Q: The target is a BIG2 domain-containing protein from Candidatus Lambdaproteobacteria.

Target sequence: MFLIGCKDQKVLDSVTVTPADQTLGLYSAPVQYTATGNYSDGSTKDLTTTVVWSIDSTADTLFSTAVKGLLNPNREGSFIILGTFKVTDSSSDVVGYTSLKISP

Starting minibinder sequence: NAAEIEEMIQALERFLQRLQAQQEADEQAPPKNGKARRRRRRARRARQRVIRRPQRHIMRLRRKLAQ

Predicted structure:
Amino acid sequence: MFLIGCKDQKVLDSVTVTPADQTLGLYSAPVQYTATGNYSDGSTKDLTTTVVWSIDSTADTLFSTAVKGLLNPNREGSFIILGTFKVTDSSSDVVGYTSLKISP
Amino acid sequence: NAAEIEEMIQALERFLQRLQAQQEADEQAPPKNGKARRRRRRARRARQRVIRRPQRHIMRLRRKLAQ
């Protein structure tokens, strides 16, 4: 008989960023984004305050500096929203993404 | 409209290029032993899961442009 409880180490497999694939009006109300970590044992964890929120390919961000994941639709365009769970060795970072269109 | 779809495809392609470049850089170092080989395989699988979604998204958008 094998000891099944030896699997107490779990690995973060993916990050899911929600809400997915949104289209927002320019200057519409802020949207709270959520990052959900999906682990190897099937469990999930809210990582919203843990991930680094960013927009791919730009240093400028739509995200609030005061509230993690809160996005202010202050600029029109097509954006890739990233929630990145950083690991000590950055080659092991786990990145979640979703698209965002902000239309006038 | 077609211009908005093309703009989103370009954004997804930039992101995908960045992910693929990272994967290629990580794979250039040869594994030193069996433990390192297993670790590389696990990391490759995880990156592939992240890469597949924007790839499928681009294909969906390109099909919309062709209609």
């Amino acid at each position: 008989m094998f000891l099944i409880g030896c699997k107490d180490q779990k690995v973060l497999d993916s990050v899911t960023v929600t809400p997915a694939d949104q289209t927002l009006g320019l200057y519409s109300a802020p949207v709270q984004y959520t990052a959900t970590g999906n682990y190897s044992d099937g469990s999930t964890k809210d990582l919203t305050t843990t991930v680094v929120w960013s927009i791919d390919s730009t240093a400028d961000t739509l995200f609030s500096t005061a509230v993690k994941g809160l996005l202010n639709p202050n600029r029109e365009g097509s954006f890739i929203i990233l929630g990145t769970f950083k690991v000590t060795d950055s080659s092991s970072d786990v990145v979640g993404y979703t698209s965002l269109k902000i239309s006038p | 409209n077609a211009a908005e779809i093309e703009e989103m495809i370009q954004a997804l392609e930039r992101f995908l290029q960045r992910l693929q470049a990272q994967q290629e850089a990580d794979e250039q170092a040869p594994p030193k032993n069996g433990k390192a080989r297993r670790r590389r395989r696990r990391a490759r699988r995880a990156r592939q899961r992240v890469i597949r979604r924007p790839q499928r998204h681009i294909m969906r958008l390109r099909r919309k442009l062709a209609q």

A: All structures and binding changes here come from prediction, and none is measured.

Q: What does N1->S/R18->K do to the starting design?

A: It ranks worse, so the starting design remains the reference. Binder R18, in helix 1, forms a salt bridge with target D56 and both touches and hydrogen-bonds to target S57. Lysine keeps the salt bridge but loses S57. Position 1, in a loop, has no lasting target contact as either residue. The lost serine contact may matter, but this variant cannot separate the mutations.

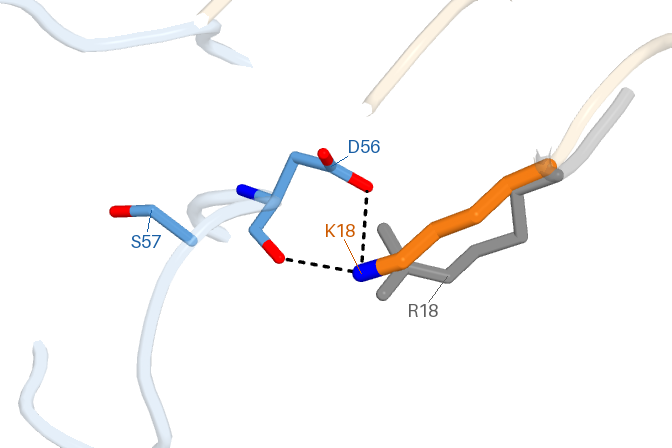
R18->K near target D56 and S57, with the old side chain in gray, the new one in orange and target residues in blue. These views use one predicted model apiece and draw its polar contacts as dashes; the text follows the consensus of the predictions, so the two can differ.

Q: What about R53->Q, in helix 2?

A: This mutation is predicted to boost binding, and the variant becomes the reference. The arginine lies against target Y97 and hydrogen-bonds to its backbone. Glutamine also rests there, with a backbone hydrogen bond to the same residue, so the positive charge seems unnecessary. Elsewhere, binder R18 loses its packing against target S57. These small shifts do not clearly explain the gain.

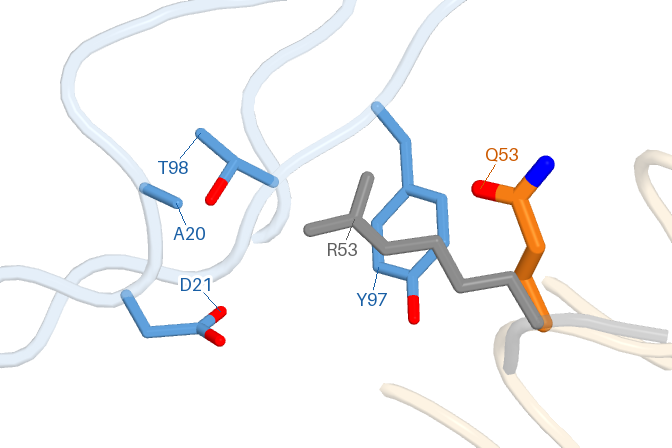
R53->Q with target A20, D21, Y97 and T98.

Q: How does E7->Y/R47->Q fare?

A: It ranks far worse and is dropped. In the reference, E7 on binder helix 1 touches and hydrogen-bonds to target S78, while R47 on helix 2 hydrogen-bonds to the backbone of target S91. The model cannot place the variant reliably, so there are no new contacts to compare. A bulky ring may fit poorly at 7, or glutamine may be too short at 47, and either could be responsible.

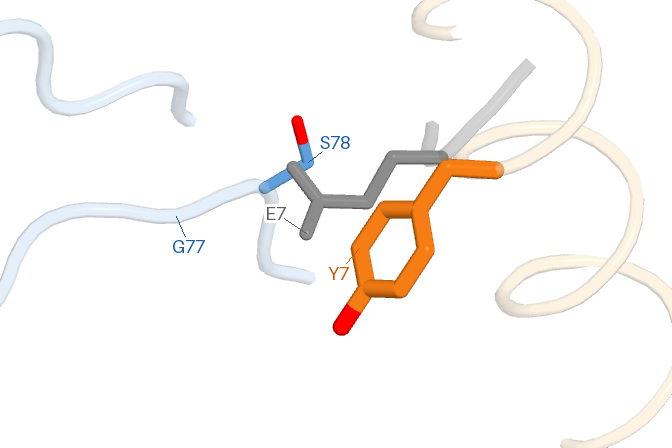
E7->Y beside target G77 and S78.

Q: And E4->D/A36->Q?

A: Predicted binding is about unchanged, and the reference stays. At position 4 in helix 1, aspartate keeps the glutamate's contact with target K101 and adds a salt bridge to it. In helix 2, Q36 hydrogen-bonds to target D89, where alanine had no regular partner. Binder R40 also gains a salt bridge to D89 and a hydrogen bond to target S91, while binder M8 loses touch with K101. Extra polar contacts need not bring a gain, perhaps because these groups are already well satisfied by water.

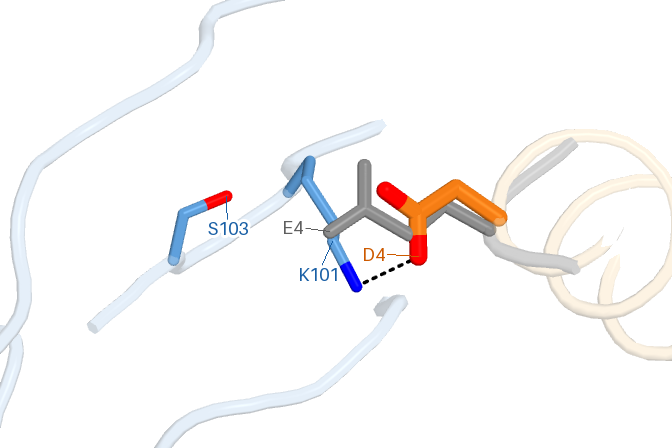
E4->D with target K101 and S103.

Q: What happens with H57->V?

A: It is expected to reduce affinity sharply and is not kept. Binder H57, in helix 2, hydrogen-bonds to target Y97. Valine's side chain cannot make that bond, and the variant has no dependable binding arrangement. Since this is the only mutation, the histidine evidently matters to the prediction, plausibly through its polar ring, although valine's weaker preference for helices could contribute.

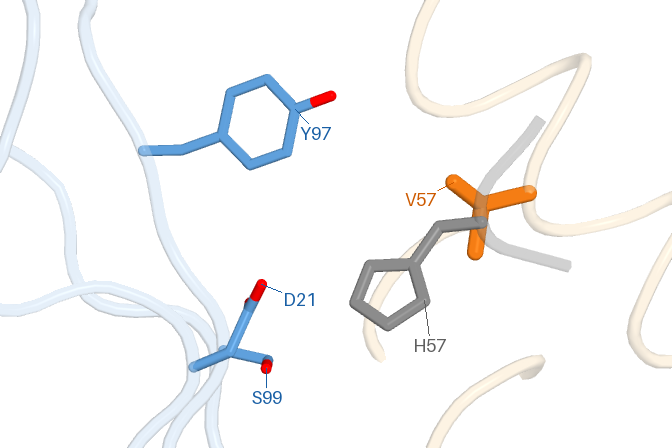
H57->V with target D21, Y97 and S99.

Q: What is the effect of A11->W?

A: The variant ranks much worse, leaving the reference in place. Binder A11 sits in helix 1 with its methyl group against target I80, a good match between nonpolar groups. With tryptophan, the position of the binder on the target becomes uncertain. The likely reason is that its large, rigid double ring does not fit between the helix and the target strand.

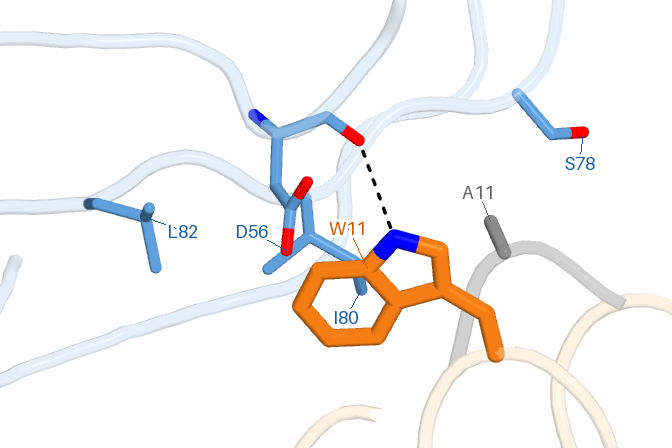
A11->W among target D56, S78, I80 and L82.

Q: How about P54->Y?

A: This is predicted to destabilize the complex severely, so it is discarded. The compact proline in binder helix 2 nestles against target Y97. Tyrosine yields no trustworthy model of the complex. Two aromatic rings can stack favorably, but only given room, and this position probably has too little.

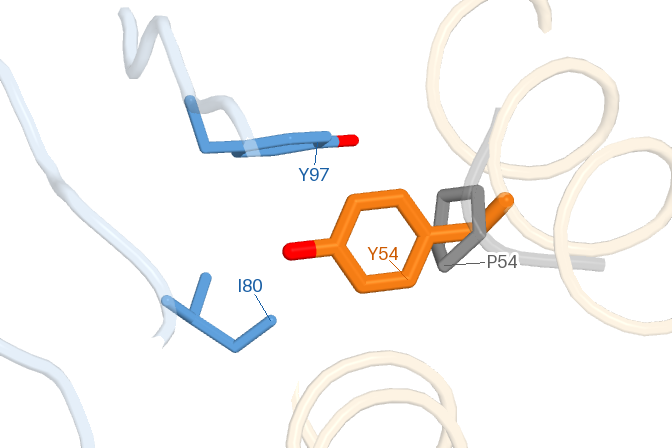
P54->Y near target I80 and Y97.

Q: What does A29->M/P54->V do?

A: It is expected to enhance affinity, and both mutations join R53->Q in the new reference. Binder V54 lies against target Y97 as proline did, while binder Q53 loses its backbone hydrogen bond to that residue. Loop position 29 makes no persistent target contact before or after. Valine is compact and nonpolar, and it restores the backbone NH that proline lacks, which may suit the helix. That makes it the likelier contributor, though the pair does not prove it.

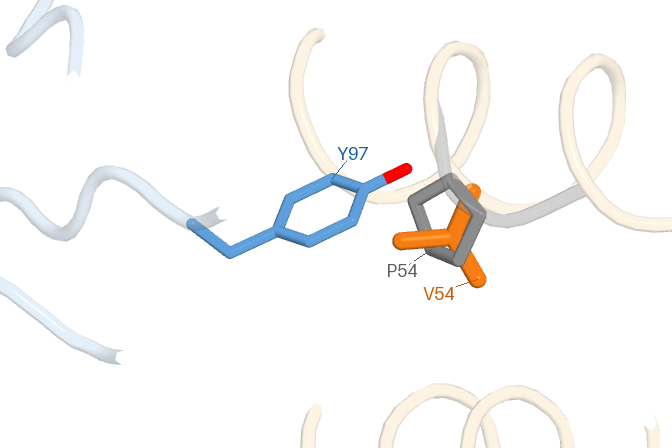
P54->V against target Y97.

Q: How does E7->D/R39->K compare with that reference?

A: It ranks about level and is not adopted. Binder D7 keeps the contact and hydrogen bond with target S78, but the shorter side chain loses the salt bridge to target K101. In helix 2, R39 leans on target S92, whereas lysine only grazes it. Neither that salt bridge nor close contact with S92 appears essential.

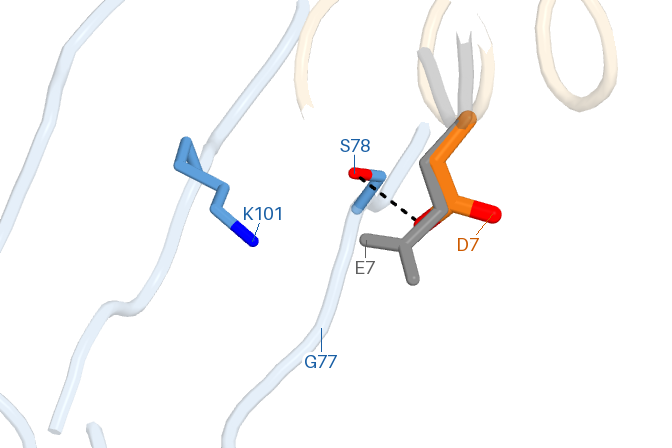
E7->D with target G77, S78 and K101.

Q: What about E4->D alone?

A: No real change in binding is predicted, so the reference keeps E4. Aspartate again touches target K101 and adds a salt bridge. Even without another mutation to mask its effect, that charge pair brings no advantage, and either acidic residue serves here.

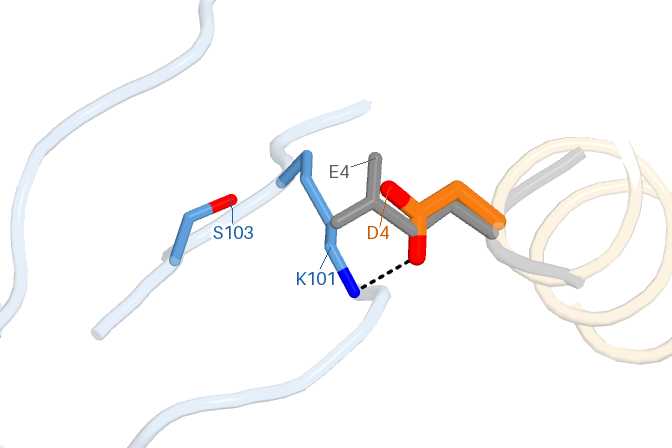
E4->D alongside target K101 and S103.

Q: And E4->D/A11->L?

A: The ranking hardly moves, and the reference stands. Binder D4 makes the same salt bridge to target K101. Leucine at 11 keeps alanine's contact with target I80 and extends to target S78. Elsewhere, binder R49 gains a salt bridge to target D13, and binder M8 loses contact with K101. Since E4->D alone is neutral, position 11 seems to accept a medium, flexible side chain without benefit, even though tryptophan is too much.

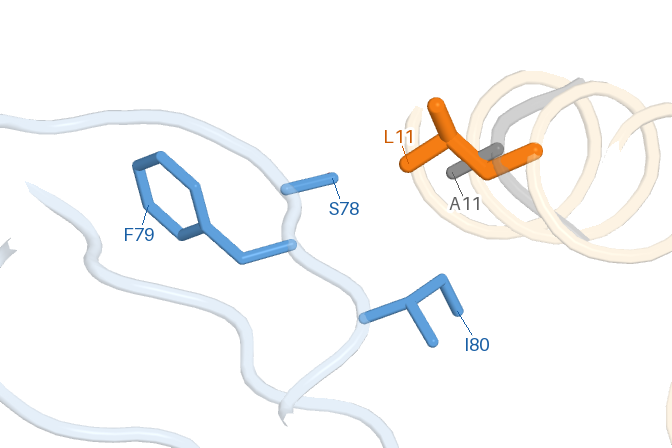
A11->L with target S78, F79 and I80.

Q: What comes of R14->Q/R18->K?

A: Affinity is expected to stay similar, and neither mutation is kept. Position 14 in binder helix 1 only brushes target D56 and S57, whether arginine or glutamine. K18 lies against D56 and retains both the salt bridge to it and the hydrogen bond to S57. Unlike in the N1->S/R18->K variant, lysine here covers the arginine's polar contacts.

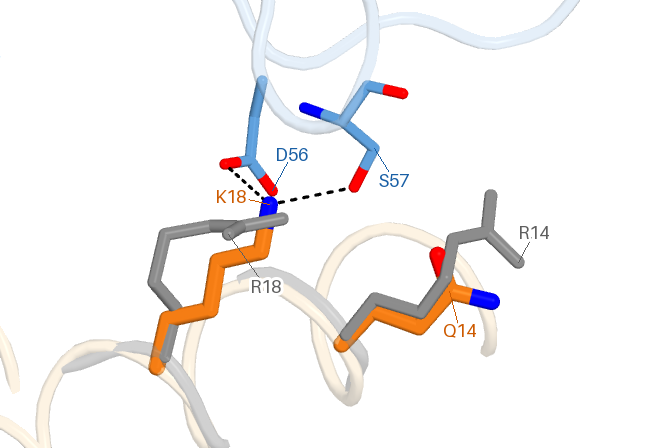
R14->Q and R18->K beside target D56 and S57.

Q: How does F15->L turn out?

A: It is predicted to diminish binding greatly and is set aside. In helix 1, binder F15 spans target D56, I80, L82 and Y97. Leucine reaches only L82 and Y97. The neighbors shift too: binder E7 loses its hydrogen bond to target S78 and its salt bridge to target K101, and binder M8 trades K101 for target F79 and I80. The broad aromatic ring seems to fill this nonpolar patch and hold the helix in position in a way that leucine cannot.

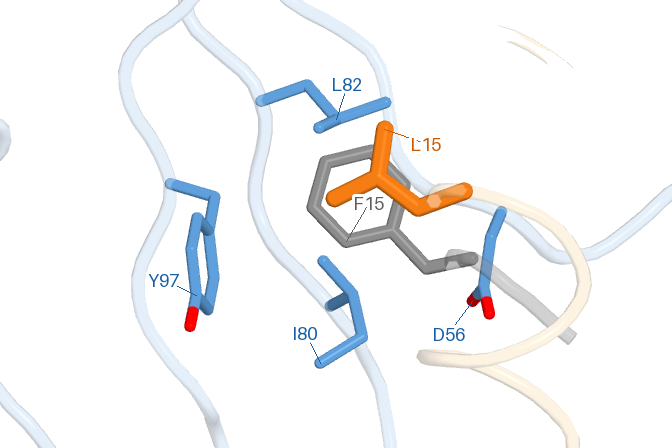
F15->L among target D56, I80, L82 and Y97.

Q: What about R14->Q/R40->H?

A: It is expected neither to help nor to hurt, so the reference is unchanged. Binder Q14, like the arginine, just skims target D56 and S57. Position 40 in helix 2 has no consistent target contact with either side chain. Both charges appear dispensable, as is reasonable for residues so little engaged.

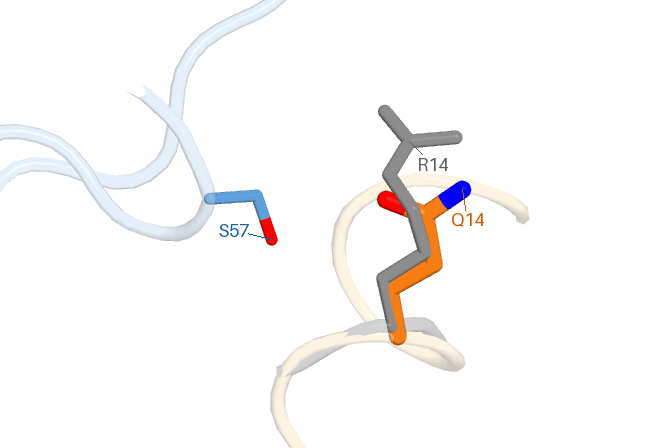
R14->Q near target S57.

Q: What does R39->S/V50->E do?

A: This pair is expected to hurt and is not carried forward. Binder S39 replaces the arginine's packing against target S92 with a hydrogen bond. Further along helix 2, V50 contacts target V95 and Y97, but glutamate keeps only Y97. Putting a charge on this nonpolar surface and losing V95 is the more plausible cause, especially as position 39 tolerates lysine in another variant. Still, neither mutation is tested alone.

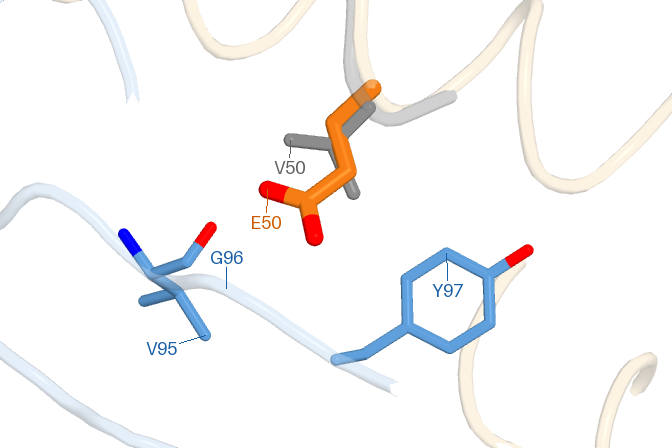
V50->E with target V95, G96 and Y97.

Q: And V54->M?

A: Methionine ranks far worse, so valine stays. Binder M54 still touches target Y97, but binder F15 loses its contacts with target I80 and Y97. The longer side chain may crowd the site and dislodge the phenylalanine. Together with the tyrosine result, this suggests that position 54 needs something compact, like valine or proline.

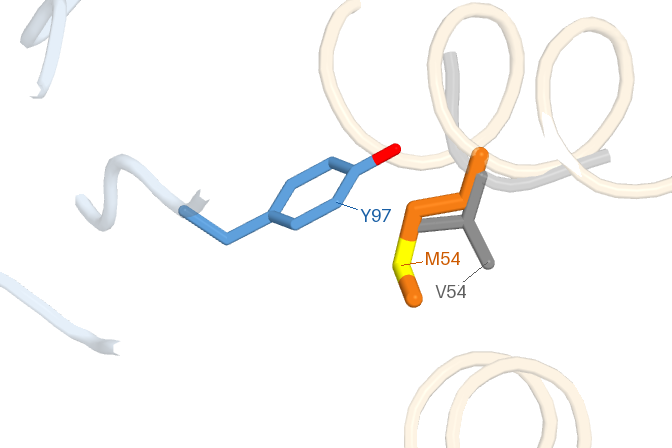
V54->M against target Y97.

Q: What happens with R18->K by itself?

A: It ranks about the same as the reference, which keeps arginine. Binder K18 rests against target D56, preserving the salt bridge there and the hydrogen bond to target S57. Either basic residue therefore suits this design. The earlier decline with N1->S/R18->K could reflect the mutation at position 1 or the different surrounding sequence, and cannot be assigned to lysine in general.

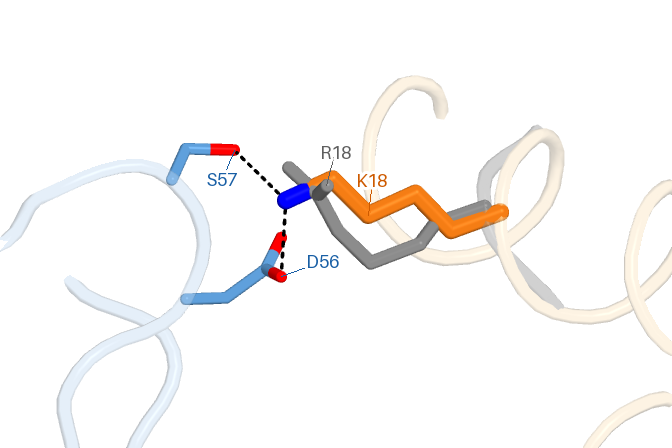
R18->K with target D56 and S57.

Q: How does M29->E fare?

A: The predicted stability of the complex is essentially unchanged, and methionine is retained. Neither residue in this binder loop holds a contact with the target. That such different side chains are interchangeable supports the inference that P54->V drives the gain of A29->M/P54->V.

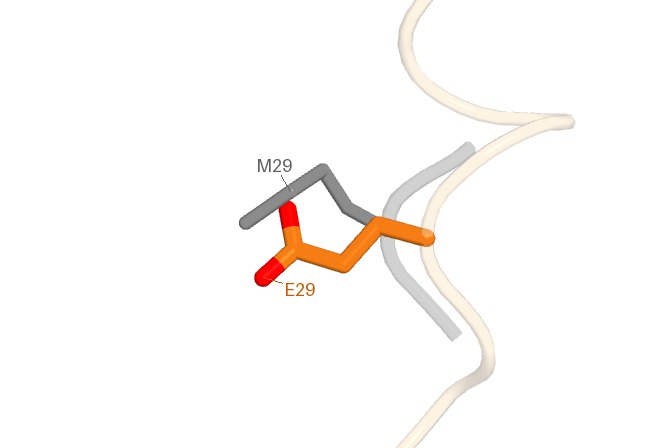
M29->E, with no target residue close enough to be drawn.

Q: Which design is best overall?

A: It is the reference carrying A29->M/R53->Q/P54->V. It ranks far better than the starting design, and its interface is predicted with confidence.

Final sequence: NAAEIEEMIQALERFLQRLQAQQEADEQMPPKNGKARRRRRRARRARQRVIRQVQRHIMRLRRKLAQ

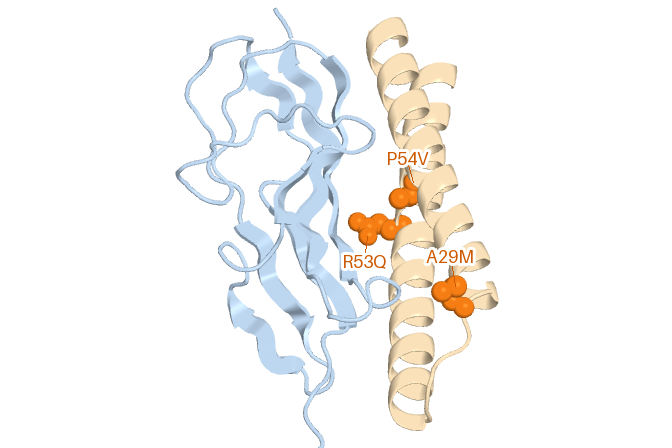
The whole final complex, with the target in pale blue, the binder in pale orange and side chains that differ from the start as orange spheres.

Q: What does this target want from a binder?

A: The predictions favor a close fit to the nonpolar strand surface around target I80, L82, V95 and Y97. From helix 1, that means a broad aromatic ring at binder position 15, flanked by L12 and by alanine or leucine at 11. From helix 2, they favor nonpolar V50, a compact valine at 54, glutamine over arginine at 53, and H57 hydrogen-bonding to target Y97.

The polar edge is more permissive. Either acidic residue serves at binder positions 4 and 7, near target K101 and S78, and either basic residue serves at 18 in the final design, facing target D56. Added salt bridges there bring no predicted gain, and binder positions 14, 29 and 40 tolerate the changes tried.

The predictions argue against tryptophan at binder position 11, long or bulky residues at 54, shrinking F15 and replacing H57 with valine. Glutamate at 50, tyrosine at 7 and glutamine at 47 also warrant caution, though each is seen only alongside another mutation.